The target was ribonuclease P protein component 2 from Archaea, or possibly one domain of it, with this sequence: MKKPRNMSKPKDKHKVNPLKPSMREKKRYVAYEIMSDKPVRGGDKALIRRINELLGVFSTSKAGVMSVKYNNARQRGVLRVDRKFVDHIRSCFVMIKHLNNEEVLIRTLRVSGMINKLKDIIA

The starting design was an 84-residue helical minibinder: DEEEEERELDELERQLQRVLRSILRKMPESDPAYREVAEQYQLVDRLYALVKESKDEEAREILISALKRMLRFYRIFLRRIMEQ

In silico complex, binder last:
């Protein structure tokens, strides 16, 4: 077939460029560990409560922090957050000295747009 | 006062880097825990730089507290690795 399809949309540079895939992804997954001498009961719930206190009511609604996985024995979990709040969450980890009266260190293990890349870190 | 705090901060960073380096030497690079510790090593550099840059005393205290907690807990982590 020798006739090109002139009415299809190849090579039309005047149309709005599609958004890059990275610009369409609005959520990020933050894998973390709560390090402590004694077990922290309900660690992911306690962590989210402290994060929401630090962010305040207005930012809390925009950050959309959710616990999506938690391994209680290892005290490792995954938070889902709005992409724009990842650095805020990591800052909260630095600021939190205690969870449920236990001194903690909350460390970021990995940040990803895909939770599948975090499964082995949590297990 | 500021000179003593700076000296203590520099020593804290050195001790913490030594602990993290010791942990990394005990792990093969293929171990998933290796990457986890290596990210903390990089965090130490960022926190140290932030303390040096911060003019807010409360912000500095928070960051220094984080570095001290990192040293405490990574010493425990190293000890647990050596006990395995």
């Amino acid at each position: 077939m020798k006739k090109p399809r002139n009415m299809s949309k190849p090579k039309d540079k005047h149309k709005v460029n599609p958004l890059k895939p990275s610009m369409r992804e609005k959520k990020r997954y933050v894998a973390y560990e709560i390090m402590s001498d004694k077990p922290v009961r309900g660690g992911d719930k306690a962590l989210i409560r402290r994060i929401n206190e630090l962010l305040g009511v207005f930012s809390t609604s925009k950050a959309g922090v959710m616990s999506v996985k938690y391994n209680n024995a290892r005290q490792r979990g995954v938070l889902r957050v709005d992409r724009k709040f990842v650095d805020h969450i990591r800052s909260c980890f630095v600021m939190i000295k205690h969870l449920n009266n236990e001194e903690v260190l909350i460390r970021t293990l990995r940040v990803s747009g895909m939770i599948n890349k975090l499964k082995d870190i949590i297990a | 006062d500021e000179e003593e705090e700076e000296r203590e901060l520099d020593e804290l960073e050195r001790q913490l880097q030594r602990v993290l380096r010791s942990i990394l030497r005990k792990m093969p690079e293929s171990d998933p825990a290796y990457r986890e510790v290596a990210e903390q090593y990089q965090l130490v550099d960022r926190l140290y730089a932030l303390v040096k840059e911060s003019k807010d005393e409360e912000a500095r205290e928070i960051l220094i507290s984080a570095l001290k907690r990192m040293l405490r807990f990574y010493r425990i982590f190293l000890r647990r690795i050596m006990e395995q």

The site combined helix, strand and loop. The target's helical residues V94 and M95 led into I96 and K97 in a loop. Nearby, E103 and V104 ran into a strand bearing L105, R107, T108 and L109, and a second strand contributed M35, followed by S36 and D37. The site thus offered hydrophobic side chains, charges of both signs and accessible backbone.

The binder met this surface mainly with its third helix. There R69 hydrogen-bonded to the target's backbone, I62, M70, F73 and Y74 packed against nonpolar groups, and E61 and R72 formed salt bridges. From the second helix, E36 reached the target's R76, R107 and L109. All the structures and outcomes described here were computed, and none came from a laboratory measurement. Each trial made one or more swaps in the binder and was compared with the incumbent, the best design up to that point.

The first trial, L43I, was predicted to impair binding. Binder residue L43, in the second helix, had no persistent contact with the target, yet the isoleucine variant could not be placed on the target with confidence. Isoleucine has the same mass as leucine but branches closer to the backbone, which can alter packing around a helix. The contacts themselves did not explain the result.

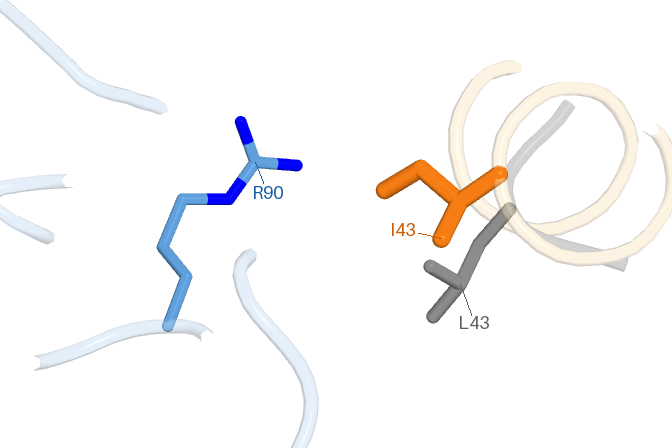
L43I laid onto the earlier design's pose near target R90, with the old side chain in gray, the new one in orange and the target's residues in blue. In every panel, a dashed line is a polar contact in that particular model; the text goes by what most predictions agree on, which may be fewer bonds.

The second trial combined E36D with F73W and came out behind in the prediction. E36 had formed salt bridges with target R76 and R107, hydrogen-bonded to the backbone of R107 and leaned on L109. F73 had rested against target M35, S36, E103, V104 and L105. Aspartate kept the charge but shortened the reach, while tryptophan brought a larger ring to a closely surrounded position. No reliable pose emerged, and either swap could have been responsible.

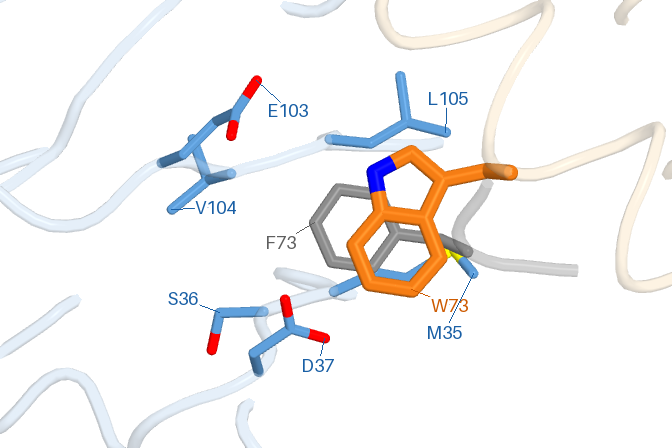
F73W beside target M35, S36, D37, E103, V104 and L105.

In the third trial, Q15E and E39Q together were predicted to improve binding. Position 15, in the binder's first helix, had no regular contact with the target before or after. Position 39, in the second helix, grazed target T108 and L109 as either glutamate or glutamine. The pair moved a negative charge from the rim of the interface to a position outside it, but the unchanged contacts gave no explanation and singled out neither swap. Both entered the incumbent.

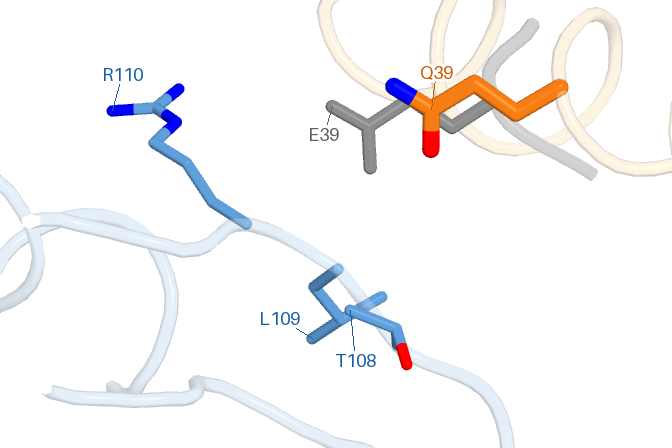
E39Q near target T108, L109 and R110.

The fourth trial, E36D with R72E, was predicted to be strongly deleterious. Binder R72 had formed salt bridges with target D37 and E103, and E36 had paired with target R76 and R107. The variant had no dependable pose. A glutamate facing two carboxylates would probably turn attraction into repulsion, although the simultaneous shortening at position 36 left the blame unassigned.

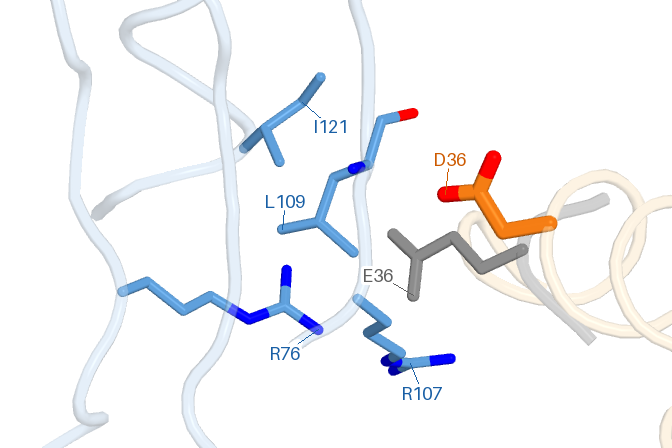
E36D laid onto the earlier design's pose, with target R76, R107, L109 and I121.

R69I, the fifth trial, was predicted to diminish binding sharply. The binder's arginine had hydrogen-bonded to the backbone of target V94, I96 and V104 while lying against K97 and E103. A guanidinium group can donate hydrogen bonds in several directions, so one residue could join separate stretches of the target chain. Isoleucine has neither the reach nor side-chain donors, which plausibly explained why the placement of the binder became uncertain.

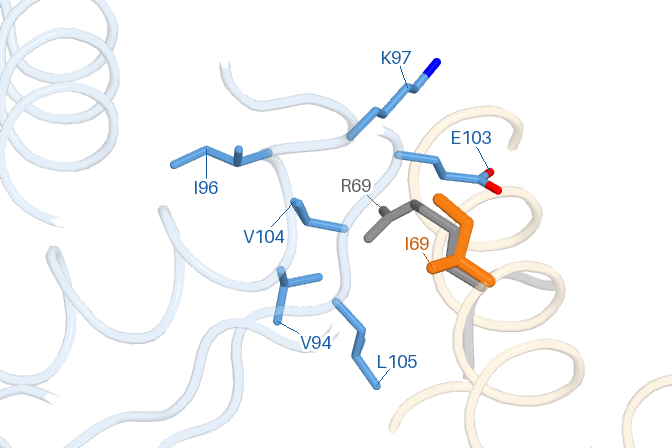
R69I laid onto the earlier design's pose among target V94, I96, K97, E103, V104 and L105.

The sixth trial paired L47I with R69Q and came out far behind in the prediction. L47, in the binder's second helix, had only brushed target V94, whereas R69 had held the backbone hydrogen bonds. Again no convincing pose was found. Glutamine can donate hydrogen bonds, but it is shorter than arginine and uncharged, and probably could not span the same acceptors. A contribution from L47I could not be excluded.

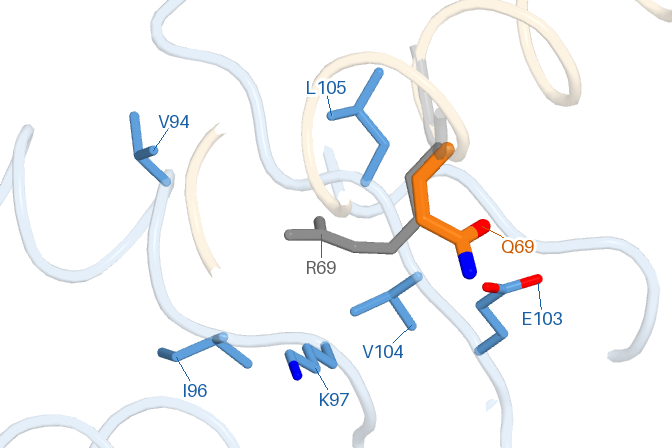
R69Q laid onto the earlier design's pose, with target V94, I96, K97, E103, V104 and L105.

For the seventh trial, E36R, the prediction was that binding would be severely impaired. The binder's glutamate had paired with target R76 and R107 and packed against L109, and the arginine variant had no well-defined pose. The likely cause was a long, positively charged side chain directed into a patch already rich in arginine.

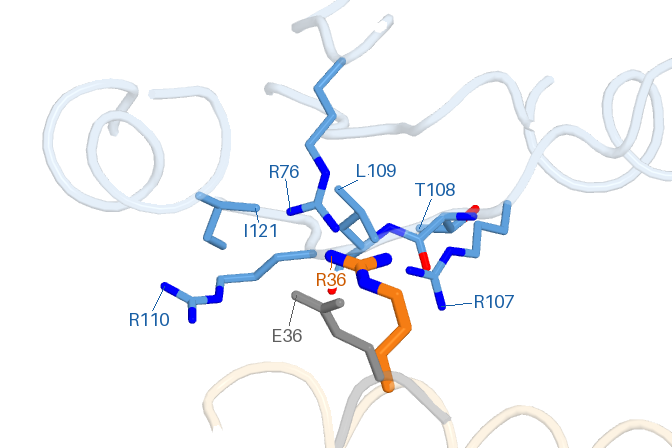
E36R laid onto the earlier design's pose near target R76, R107, L109 and R110.

The eighth trial, E36P, was predicted to be beneficial. Proline kept the packing against target L109 and gave up both salt bridges. Elsewhere, binder R72 stopped packing against target E103, and binder Y74 against target M35, so the gain could not be read from the contacts. Exposed salt bridges often contribute little once the cost of shedding water is paid, and a compact, rigid ring near the start of the second helix may have served better. Position 36 evidently did not require a negative charge, and P36 was carried forward.

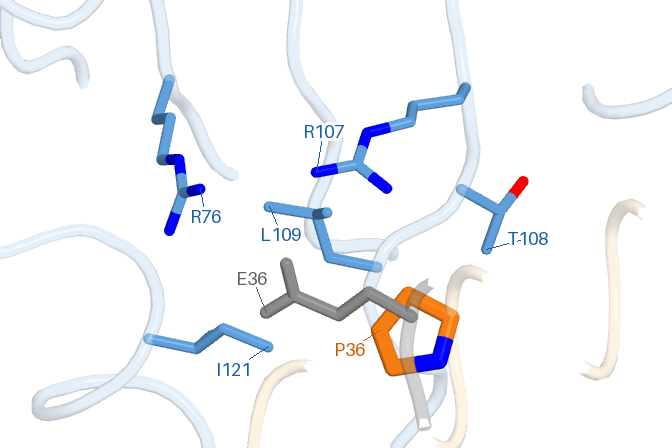
E36P with target R76, R107, T108, L109 and I121.

In the ninth trial, Q40E was predicted to diminish binding greatly. The glutamine, in the binder's second helix, had made light contact with target L105 and R107. Glutamate retained only the touch on R107 and formed no salt bridge with it. One reading was that a carboxylate beside the nonpolar L105 lost some hydration without gaining a partner, though so small a change in contacts hardly accounted for so large an effect.

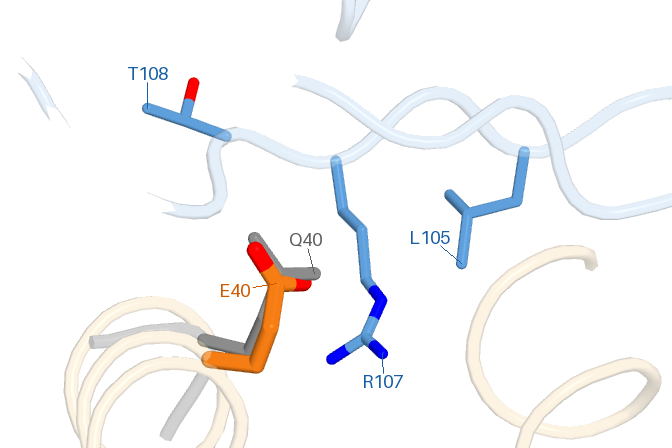
Q40E beside target L105, R107 and T108.

M70R was the tenth trial, and it was predicted to be highly deleterious. Binder M70 had packed against target L105, as had its neighbors F73 and Y74. With arginine there, the model could not settle on a binding pose. Methionine is flexible and nonpolar, well suited to lying against a leucine, and burying a charge in that cluster was probably costly.

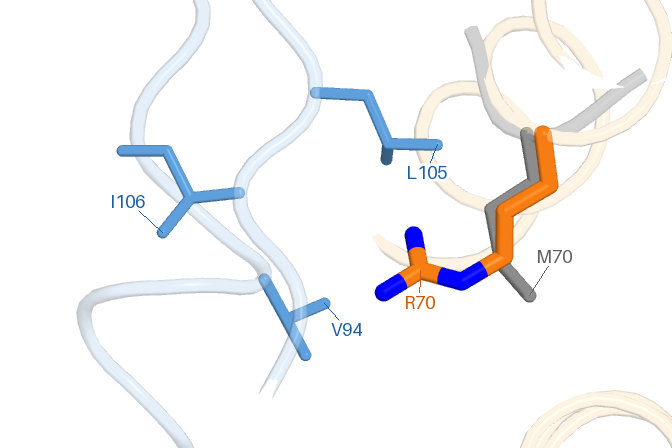
M70R near target V94, L105 and I106.

The eleventh trial, R72K, came out ahead in the prediction. The binder's lysine formed the same salt bridges with target D37 and E103 that arginine had made. Its smaller charged group may have fitted between the two carboxylates more easily, but the contacts did not distinguish the two residues. K72 became part of the incumbent.

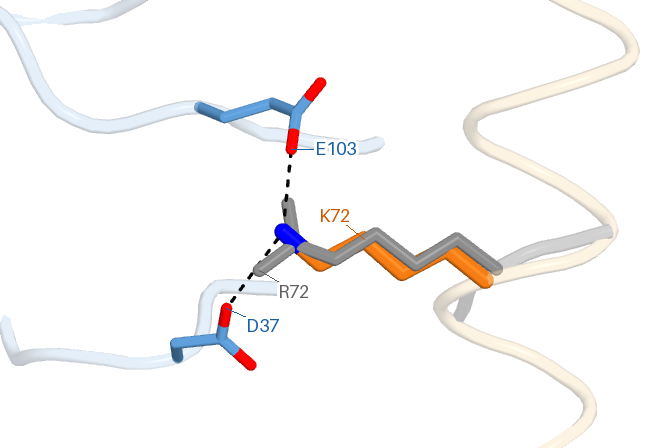
R72K with target D37 and E103.

The twelfth trial repeated R69I, now alongside P36 and K72, and it was again predicted to impair binding severely. The swap removed the side chain that bonded to the backbone of target V94, I96 and V104, and no trustworthy pose remained. The gains made elsewhere had apparently not reduced the binder's dependence on this arginine.

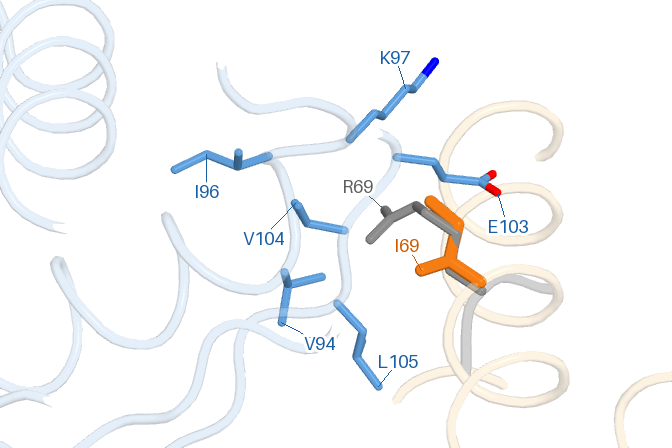
R69I laid onto the earlier design's pose, surrounded by target V94, I96, K97, E103, V104 and L105.

Q40E and L47F, combined in the thirteenth trial, fell far behind in the prediction. Glutamate again lost the light contact with target L105, and phenylalanine, despite its size, lost the one L47 had made with target V94. Binder P36 gained packing against target I121, and binder Y74 shifted its packing from target L105 to R107. Meanwhile, binder E61 and S65 both lost contact with target K97. These changes suggested that the binder had shifted on the site. Since Q40E had already fared badly alone, the result said little about L47F.

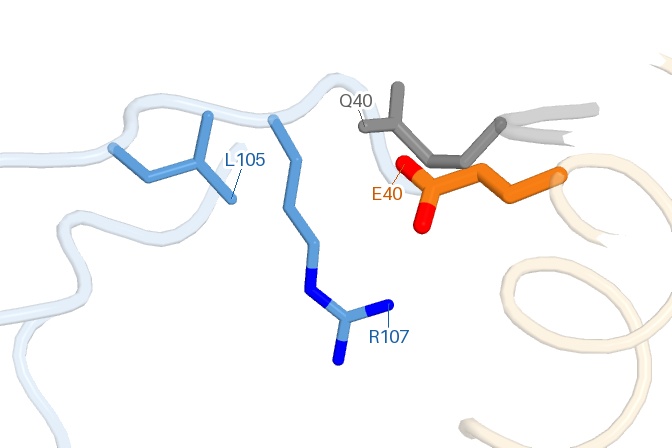
Q40E next to target L105 and R107.

The fourteenth trial, P32D with L43I, was predicted to diminish binding substantially. Position 32, in a binder loop, made no lasting contact with the target as either residue. Position 43 exchanged a marginal contact with target V94 for packing against R90. At the same time, binder E61 lost its salt bridge with target K97, and binder F73 its packing against target E103. A looser loop or a repacked second helix might have displaced the third, but the two swaps could not be separated.

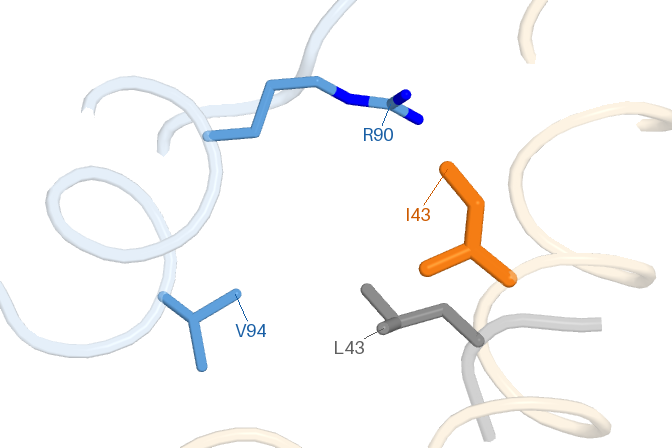
L43I with target R90 and V94.

A66V, in the fifteenth trial, was predicted to be markedly deleterious. Alanine and valine alike just reached target V94 from the binder's third helix, but the neighboring contacts suffered. Binder E61 and S65 came away from target K97, and binder I62 from target M95. Valine's two extra methyl groups may have acted as a wedge, lifting that part of the helix off the target.

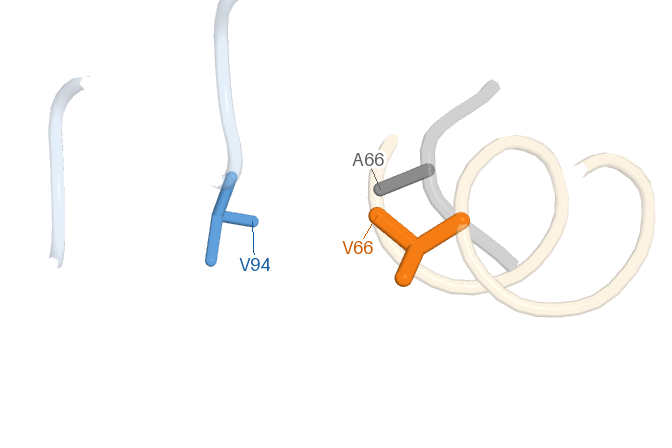
A66V beside target V94.

In the sixteenth trial, L43I together with V44A was predicted to boost binding. Position 43 lost its faint contact with target V94, and position 44 had no consistent contact before or after, so the interface offered no explanation. L43I had been unfavorable alone in the starting design and again with P32D. A smaller neighbor may have let the second helix accommodate it, but V44A was never tried alone and the incumbent had changed since the first trial. Both swaps were kept.

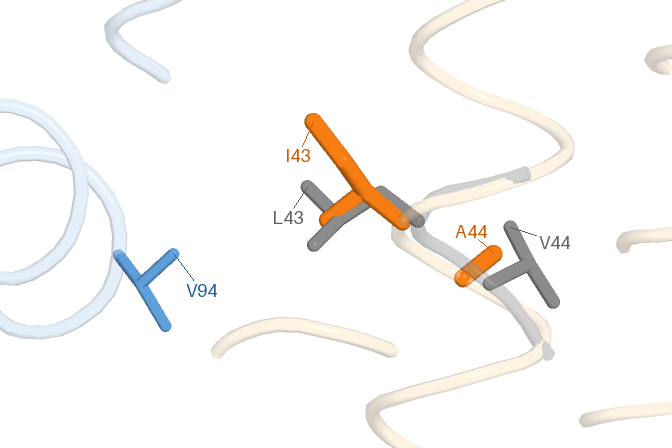
L43I and V44A with target V94.

This design was the best overall. It carried Q15E, E36P, E39Q, L43I, V44A and R72K, had a confidently modelled interface and came out far ahead of the starting design in the prediction. Its sequence was: DEEEEERELDELERELQRVLRSILRKMPESDPAYRPVAQQYQIADRLYALVKESKDEEAREILISALKRMLKFYRIFLRRIMEQ

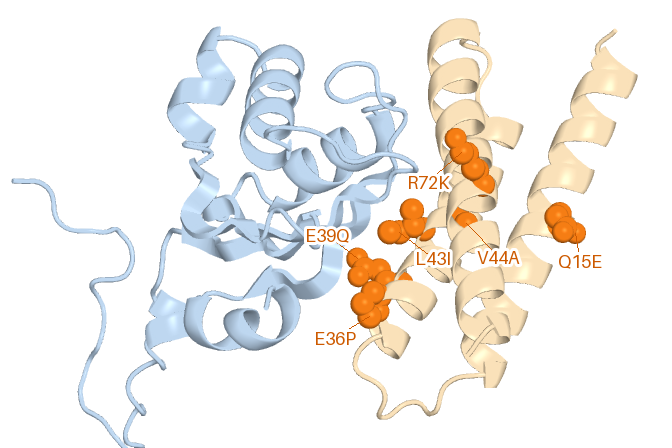
The final complex, with the target in pale blue, the binder in pale orange and the side chains that differ from the start as orange spheres.

The predictions favored a binder whose third helix lay close against the site, with an arginine at position 69 to hydrogen-bond to the backbone of target V94, I96 and V104. Beside it they favored nonpolar and aromatic side chains, M70, F73 and Y74, around target L105, with F73 also covering target M35 and Y74 hydrogen-bonding to target R107. Position 72 suited a positive charge facing target D37 and E103, with lysine preferred to arginine, and position 66 suited a small residue. The best design also held binder E61 and S65 against target K97, and binder I62 against target M95. These were never swapped, but the E61 salt bridge vanished in several poorly performing variants.

On the second helix, the predictions favored proline at position 36 against target L109 and neutral glutamine at position 40, while L47 packed against target V94. They weighed against replacing R69, putting arginine at position 36 or 70, putting glutamate at position 40 and adding bulk at position 66. Tryptophan at position 73 and glutamate at position 72 were doubtful choices, although each was tried only alongside another swap.